Designing a nanobody against ribosomal protein bL9

The target is large ribosomal subunit protein bL9 from Bacillota, possibly just one domain of it: MKVILLQDVKGSGKKGDIIEAANGFAQNYLIKRGLAKPADAQGMAESAAKKQAADFHRAETLKANAALKKELDGKDVTLTVKTGENGKFFGSITNKEVGDRLSELGYDIDKKKISIPAIKEPGRYSATIRISAEETAKITVIVLAKVG

The starting binder is a nanobody, numbered sequentially along its chain: QVQLVESGGGSVQAGGSLRLSCAASGSTSSIKYLGWFRQAPGKEREGVAALKTSNGKTYYADSVKGRFTVSLDNAKNTVYLQMNSLKPEDTALYYCAAATEEIMRVLGPIYYSYWGQGTQVTVSA

A model of the two together, with the target as the first chain:
């Protein structure tokens, strides 16, 4: 008989799955213990609608992440900072300053998702942006000196 | 579900000002970003200004920086776009939009799930 799992069941499937189970196992274990319910027409329609909505949301998220990665990969991000005449900064440029610059360019990216070594002099540096658990983008941070 | 209704559009001469309003209703506590977008005939929809509701941070397209201001009245669930020093290039159908998810490209229309019907802004020379 077909049943809809109400929680993850090791060896049978995950919460929300529709599985085919032997009648005795389904009735006397899965349903009796509240781990599943019978997959009648209404229950199957409800489960399918919920899964379709979740799949749509996940697909839209993946599409958005891929578009962001394509936009960011290889992007040059320029920071201009004041230095002394020796060409060195007071302190260093970190993921905070990179995040602030990205915000000026229209990106809302948490600084903890930005990986870059501390920058203490002008130059070109690679930074990594974590878009999701599976995707990163690489940008070039160009640090220019302005001697004041 | 979120519903958005724009108002305040109209015709104005170059150099003039307009203030657009967008009233949000429905599941408004789920809104993480509110934004203004515009579309001129024959052009793609583009981001104009947006606001993150959790901290009030604002984001602007380069073409409107210094001229436009986005703001939020939480008590009325209404986002405003104050448009000053208007130019003929600002002529477009202006849309209010809402996002209920975290987004990283705040002025990207693809990231917004809820849209108003739009209000026309026409700026004559």
């Amino acid at each position: 008989m077909k049943v809809i799992l109400l929680q993850d069941v090791k060896g049978s499937g995950k919460k929300g799955d529709i599985i085919e189970a032997a009648n005795g196992f389904a009735q006397n274990y899965l349903i009796k213990r509240g781990l599943a319910k019978p997959a009648d027409a209404q229950g199957m329609a409800e489960s399918a609608a919920k899964k379709q909505a979740a799949d749509f949301h996940r697909a839209e998220t993946l599409k958005a992440n891929a578009a962001l990665k394509k936009e960011l990969d290889g992007k040059d991000v320029t920071l201009t900072v004041k230095t002394g005449e020796n060409g060195k900064f007071f302190g260093s440029i970190t993921n905070k300053e990179v995040g602030d610059r990205l915000s000026e360019l229209g990106y809302d990216i948490d600084k903890k998702k930005i990986s870059i070594p501390a920058i203490k002099e002008p130059g070109r540096y690679s930074a990594t942006i974590r878009i999701s658990a599976e995707e990163t983008a690489k940008i070039t941070v160009i640090v220019l000196a302005k001697v004041g | 579900q979120v519903q958005l209704v724009e108002s305040g559009g109209g015709s104005v001469q170059a150099g003039g000002s307009l203030r657009l309003s967008c009233a949000a209703s429905g599941s408004t506590s789920s809104i993480k970003y509110l934004g203004w977008f515009r579309q001129a005939p024959g052009k793609e929809r583009e981001g104009v200004a947006a606001l993150k509701t959790s901290n009030g941070k604002t984001y602007y397209a380069d073409s409107v920086k210094g001229r436009f201001t986005v703001s939020l009245d939480n008590a009325k669930n209404t986002v405003y776009l104050q448009m000053n020093s208007l130019k003929p290039e600002d002529t477009a159908l202006y849309y209010c939009a809402a996002a209920t998810e975290e987004i990283m490209r705040v002025l990207g229309p693809i990231y917004y799930s809820y849209w108003g019907q739009g209000t026309q802004v026409t700026v004559s020379a």

All structures and binding outcomes here are computed predictions, and none has been tested by experiment.

What does R105Y do to the starting design, the first parent? Binder Arg105, in CDR3, forms a salt bridge with target Glu71, hydrogen-bonds to the backbone of target Leu105 and Gly106, and lies against target Tyr107. The variant is superior by the score and becomes the parent. Tyr105 gives up the polar contacts and rests on target Gly106 and Tyr107, while binder Tyr59 and Leu107 gain contacts nearby. In this pose, a ring may fit the target loop better.

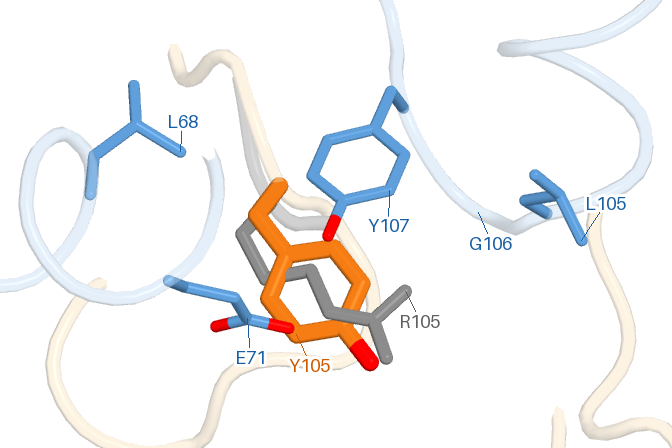
R105Y beside target Glu71, Gly106 and Tyr107, with the old side chain gray, the new one orange and target residues blue. Each close-up shows one of several predicted models, with close polar atoms joined by dashes; only those that persist from model to model count as bonds in the text.

How do E102G, Y105R and I110E fare together? In CDR3, binder Glu102 sits near the like charge of target Asp108, Tyr105 covers target Gly106 and Tyr107, and Ile110 grazes target Ala64 and Ala67. Predicted affinity falls sharply, and the parent stays. Arg105 recovers its salt bridge, but Gly102 and Glu110 make no stable contact. Added flexibility or a charge facing the alanines may outweigh any relief from repulsion, though the edits cannot be separated.

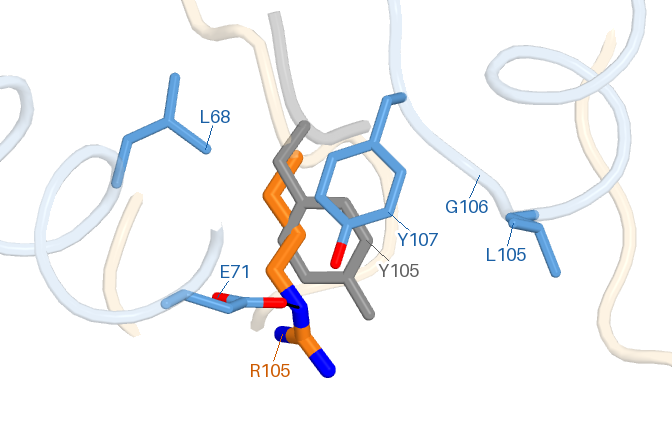
Y105R with target Glu71, Gly106 and Tyr107.

What happens with Y111L? Binder Tyr111, also in CDR3, rests on Ala64 in a target helix and hydrogen-bonds to its backbone. The score is about level, so the edit is not kept. Leu111 still touches that alanine, and binder Glu101 gains a hydrogen bond to target His57. A sizeable nonpolar side chain seems sufficient here.

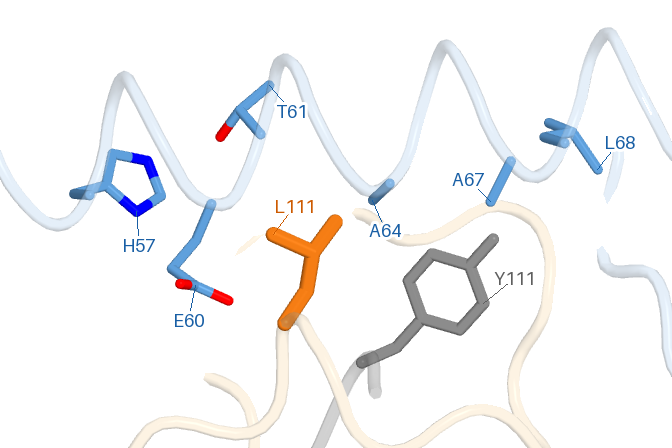
Y111L by the target helix carrying Ala64 and Ala67.

Where does combining S29F, M104G and Y105R lead? Binder Ser29, in CDR1, has no lasting contact, and Tyr105 lies on the target loop. Binder Met104, in CDR3, nestles among target Leu68, Ile109, Lys113 and Ile131 and shares a backbone hydrogen bond with target Asp108. This variant is inferior by the score and is dropped. Phe29 stays off the target, Arg105 pairs with target Glu71, and Gly104 keeps only the backbone bond. Lost methionine packing is a plausible cost, although the arginine may contribute.

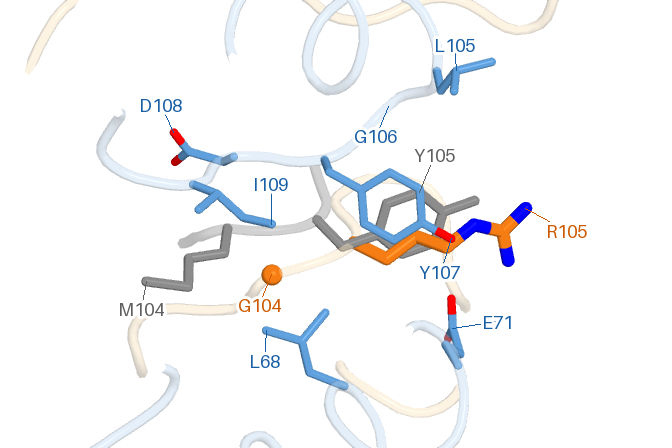
M104G and Y105R near target Leu68, Glu71, Asp108 and Ile109.

What follows from Y59R, in CDR2? Binder Tyr59 touches target Ser103, Gly106 and Asp108, and hydrogen-bonds to the aspartate. Predicted affinity falls, leaving the parent in place. Arg59 forms a salt bridge with target Asp108 and bonds to the backbone of target Tyr107, but no longer touches target Ser103. Binder Lys52 already pairs with that aspartate, so another positive charge may add too little to replace the ring.

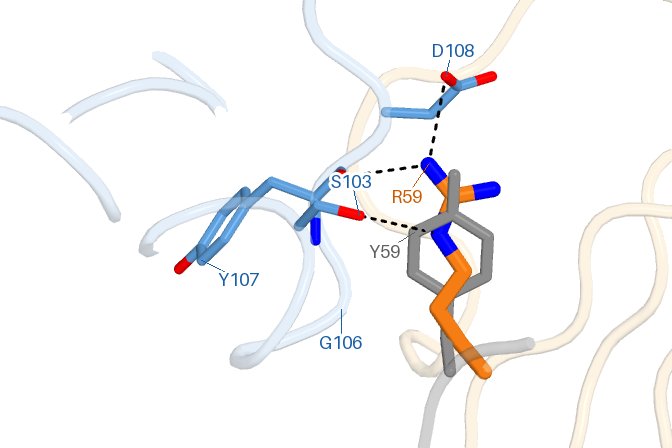
Y59R with target Ser103, Gly106, Tyr107 and Asp108.

How does the design respond to V106P? Binder Val106, in CDR3, makes a backbone hydrogen bond with target Gly106. By the score the variant is inferior, and it is set aside. Pro106 leans on target Tyr107 and Asp108, while binder Lys52, Tyr59 and Leu107 each lose a contact. Proline has no backbone NH to donate, and in this pose its packing apparently fails to make up for the losses.

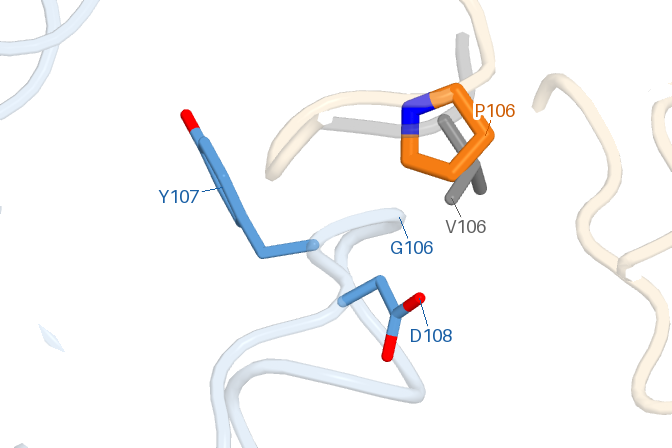
V106P next to target Gly106, Tyr107 and Asp108.

What about V106G, replacing the same valine that bonds to target Gly106? Predicted affinity falls steeply, and the parent is retained. The complex cannot be modelled with confidence, so there are no new contacts to interpret. Glycine could still form the backbone bond, which suggests that the side chain also helps hold CDR3 in shape.

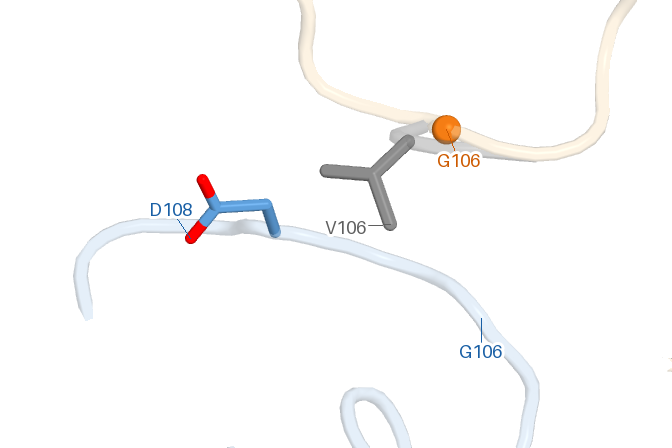
V106G with target Gly106 and Asp108.

What comes of Y59I, at the binder tyrosine spanning target Ser103, Gly106 and Asp108? The result is far inferior by the score and is discarded. Ile59 touches only the glycine, and binder Lys52 stops packing against the aspartate. A branched side chain with no hydrogen-bonding group seems poorly suited to this polar patch in the present pose.

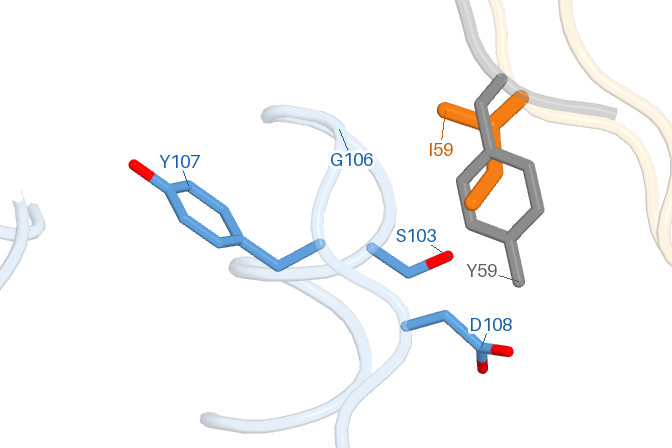
Y59I facing target Ser103, Gly106 and Asp108.

What do I103N, V106P and Y114W do jointly in CDR3? Binder Ile103 only brushes target Asp108, Val106 bonds to target Gly106, and Tyr114 has no consistent contact. Predicted affinity rises, and this variant becomes the parent. The pose shifts: Asn103 hydrogen-bonds to the backbone of target Asp110 and touches target Lys113, Pro106 rests on target Tyr107 and Asp108, and Trp114 meets target Phe56. Binder Glu101 also bonds to target Thr61, while binder Tyr59 keeps only its packing on the aspartate. Proline alone was unfavorable, so the gain presumably depends on one or both of the other edits.

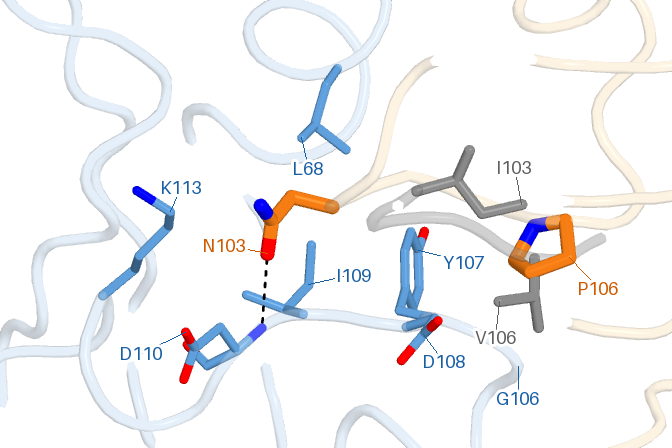
I103N and V106P near target Tyr107, Asp108, Asp110 and Lys113.

How does this parent take Y111A? Binder Tyr111 now lies across target Ala64, Ala67 and Leu68, with a hydrogen bond to the leucine's backbone. The variant is inferior by the score, so the tyrosine stays. Ala111 scarcely reaches target Ala64. Since leucine was tolerated in the earlier pose, the likely need is enough bulk to cover this nonpolar helix face.

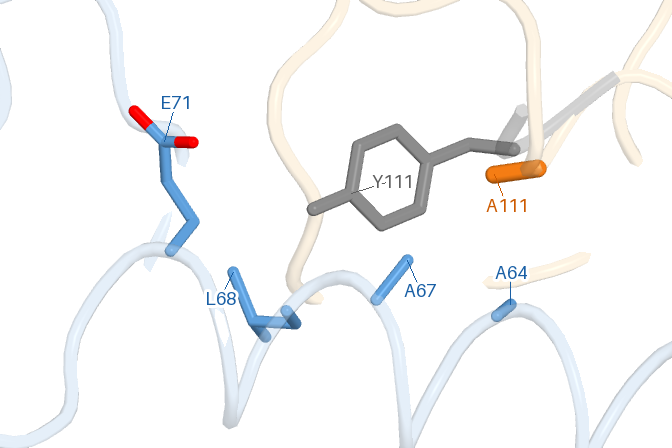
Y111A opposite target Ala64, Ala67 and Leu68.

What does Y105R do by itself at this point? Binder Tyr105 still sits on target Gly106 and Tyr107. Predicted affinity rises, making this variant the parent. Arg105 lies against target Tyr107 and forms a salt bridge with target Glu71, which binder Tyr111 now touches too. This reverses the first edit. The shifted pose may suit the charge pair better, although the starting design also had it, so the contacts only partly explain the reversal.

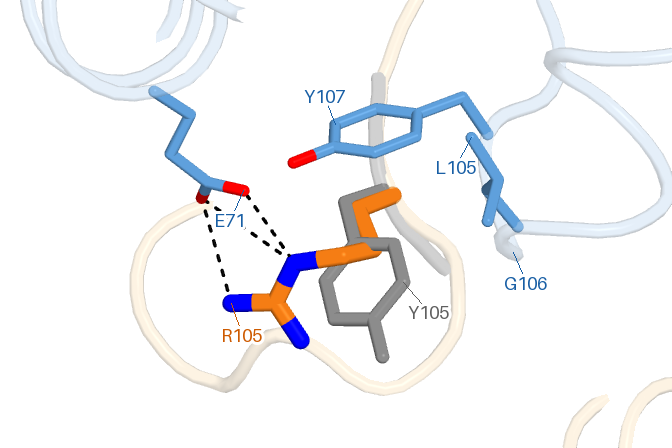
Y105R with target Glu71, Leu105, Gly106 and Tyr107.

What is the effect of Y59A, with binder Tyr59 touching just target Asp108? Predicted affinity is essentially unchanged, and the parent stands. Ala59 makes no regular contact, while binder Glu101 picks up target Ala64. The ring seems to matter less than it did before the pose shifted.

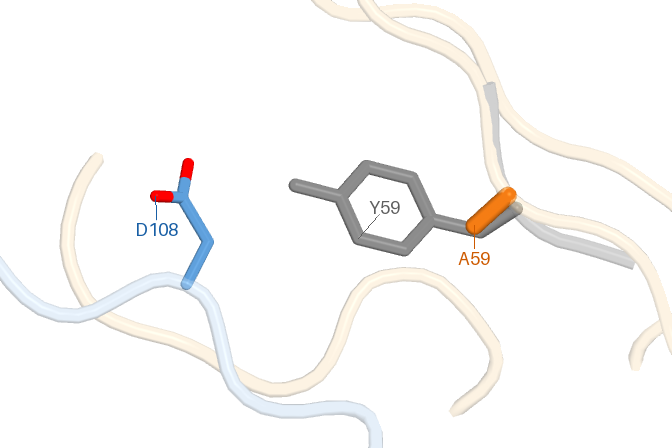
Y59A beside target Asp108.

How do Y59S, N103V and S113K work out? Binder Tyr59 touches target Asp108, and Asn103 engages target Asp110 and Lys113. Binder Ser113, in CDR3, sits against target Phe56 and Glu60 and hydrogen-bonds to the glutamate. The combination is far inferior by the score and is not kept. Ser59 loses contact, Val103 merely skims target Asp108, and Lys113 grazes target His57 without pairing with the glutamate. Since alanine was tolerated at binder position 59, the lost hydrogen bonds at 103 and 113 are the likelier causes.

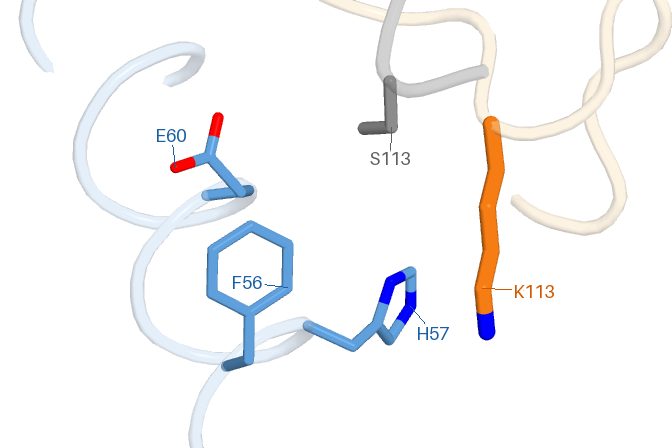
S113K near target Phe56, His57 and Glu60.

What happens when K57L replaces the CDR2 lysine that hydrogen-bonds to target Ser103? The score hardly moves, and the parent is kept. Leu57 has no persistent contact. The lysine's bond probably contributes little, as is common where water can compete for both partners.

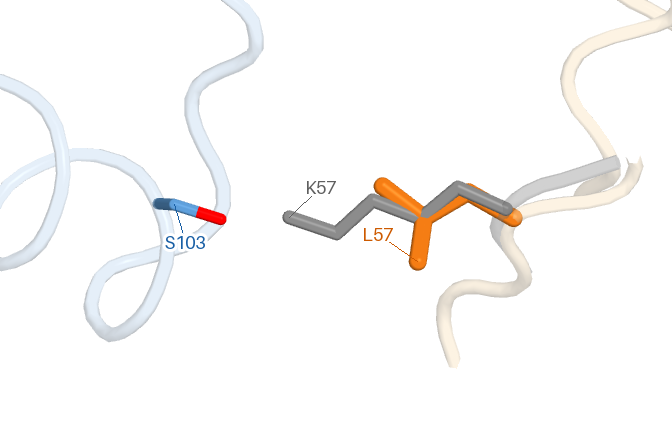
K57L with target Ser103.

What does P106R bring, where binder Pro106 rests on target Asp108? Predicted affinity holds about steady, so proline remains. Arg106 restores the backbone bond to target Gly106, hydrogen-bonds to target Ser103 and the Tyr107 backbone, and still touches the aspartate. However, binder Lys52 and Asn103 each lose some packing. Those losses and the cost of ordering a long side chain may cancel the gains.

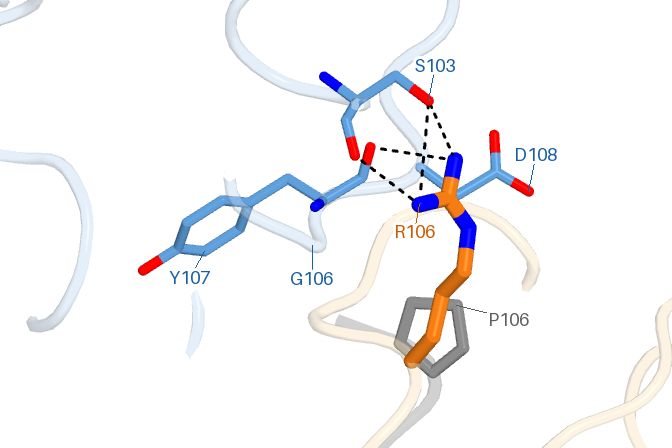
P106R among target Ser103, Gly106, Tyr107 and Asp108.

Where do Y59P, Y112R and S113N take the design? Binder Tyr59 touches target Asp108, Tyr112 in CDR3 lightly meets target Glu60, and Ser113 holds target Phe56 and Glu60. There is a large fall in predicted affinity, and the parent stays. The pose moves, with Arg112 reaching target Glu60 and Thr61, but Pro59 and Asn113 make no stable contact. Binder Asn103 also lets go of its partners. Losing those anchors may be responsible, or proline may distort the CDR2 strand.

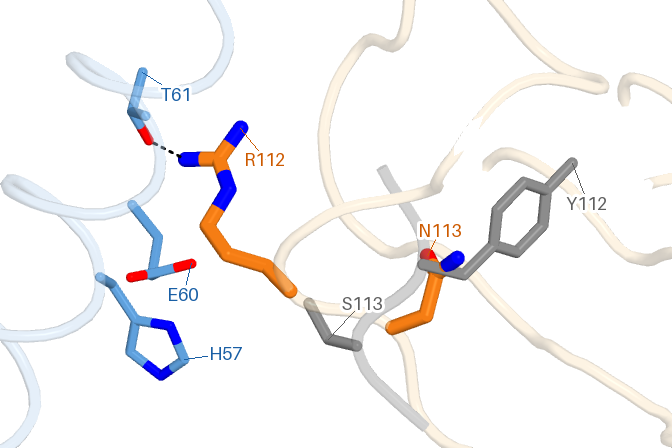
Y112R and S113N near target His57, Glu60 and Thr61, with the old binder laid onto the new pose.

What results from L34M, N103P and M104E? Binder Leu34, in CDR1, has no steady partner on the target, Asn103 engages target Asp110 and Lys113, and Met104 bonds to the backbone of target Asp108. By the score this variant is far inferior, and it is dropped. No reliable pose emerges. Proline may distort the backbone pairing, and glutamate would bring a negative charge near the target's aspartates and nonpolar residues, but neither effect is isolated.

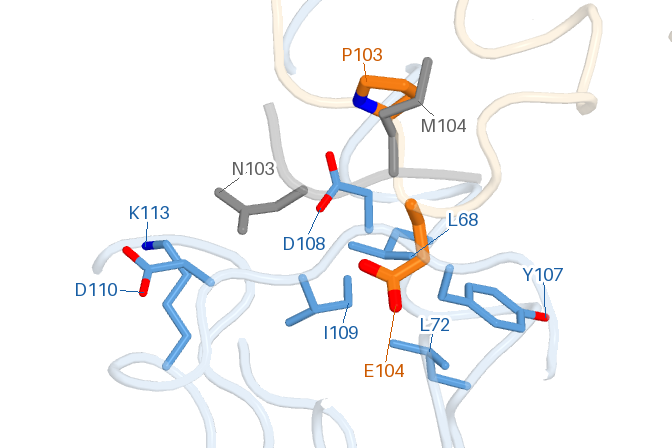
M104E and N103P near target Leu68, Asp108, Ile109 and Asp110, with the variant laid onto the earlier design's pose.

The best design overall carries I103N, V106P and Y114W, with binder position 105 back at arginine. It is far superior to the start by the score, and its interface is predicted with confidence.

Its sequence is: QVQLVESGGGSVQAGGSLRLSCAASGSTSSIKYLGWFRQAPGKEREGVAALKTSNGKTYYADSVKGRFTVSLDNAKNTVYLQMNSLKPEDTALYYCAAATEENMRPLGPIYYSWWGQGTQVTVSA

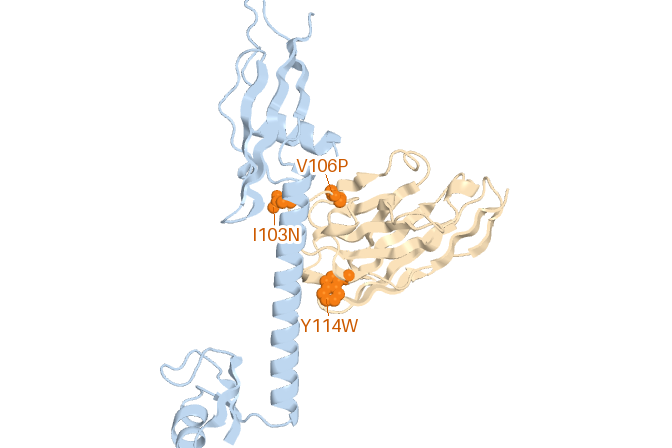
The final complex, with the target pale blue, the binder pale orange and the side chains that differ from the start as orange spheres.

The predictions favor a binder that grips the target loop around Asp108 and extends along the neighboring helix. Target Asp108 takes a hydrogen bond from binder Tyr33, a salt bridge from Lys52 and a backbone bond from Met104. Beside these, the favored design has a small polar side chain, Asn103, for the backbone of target Asp110, and proline or arginine at binder position 106. Arginine at binder position 105 suits target Glu71 in the final pose, although tyrosine was preferred at the start.

Along the helix, the predictions favor bulk at binder position 111 over target Ala64, Ala67 and Leu68, supported by nonpolar Ile110. Binder Glu101 bonds to target Thr61, the small Ser113 bonds to target Glu60, and aromatic Trp114 meets target Phe56, though none of these was tested alone. Binder positions 57 and 59 appear more forgiving in the final pose.

The predictions argue against glycine at binder position 106, alanine at 111, and arginine or isoleucine at 59 where the tyrosine spans the target loop. Less certainly, because the edits came in groups, they disfavor glycine at 102 or 104, acidic residues at 104 or 110, and replacing Asn103 or Ser113. Extra contacts alone do not ensure a rise in predicted affinity, and an edit is worth retesting whenever the pose shifts.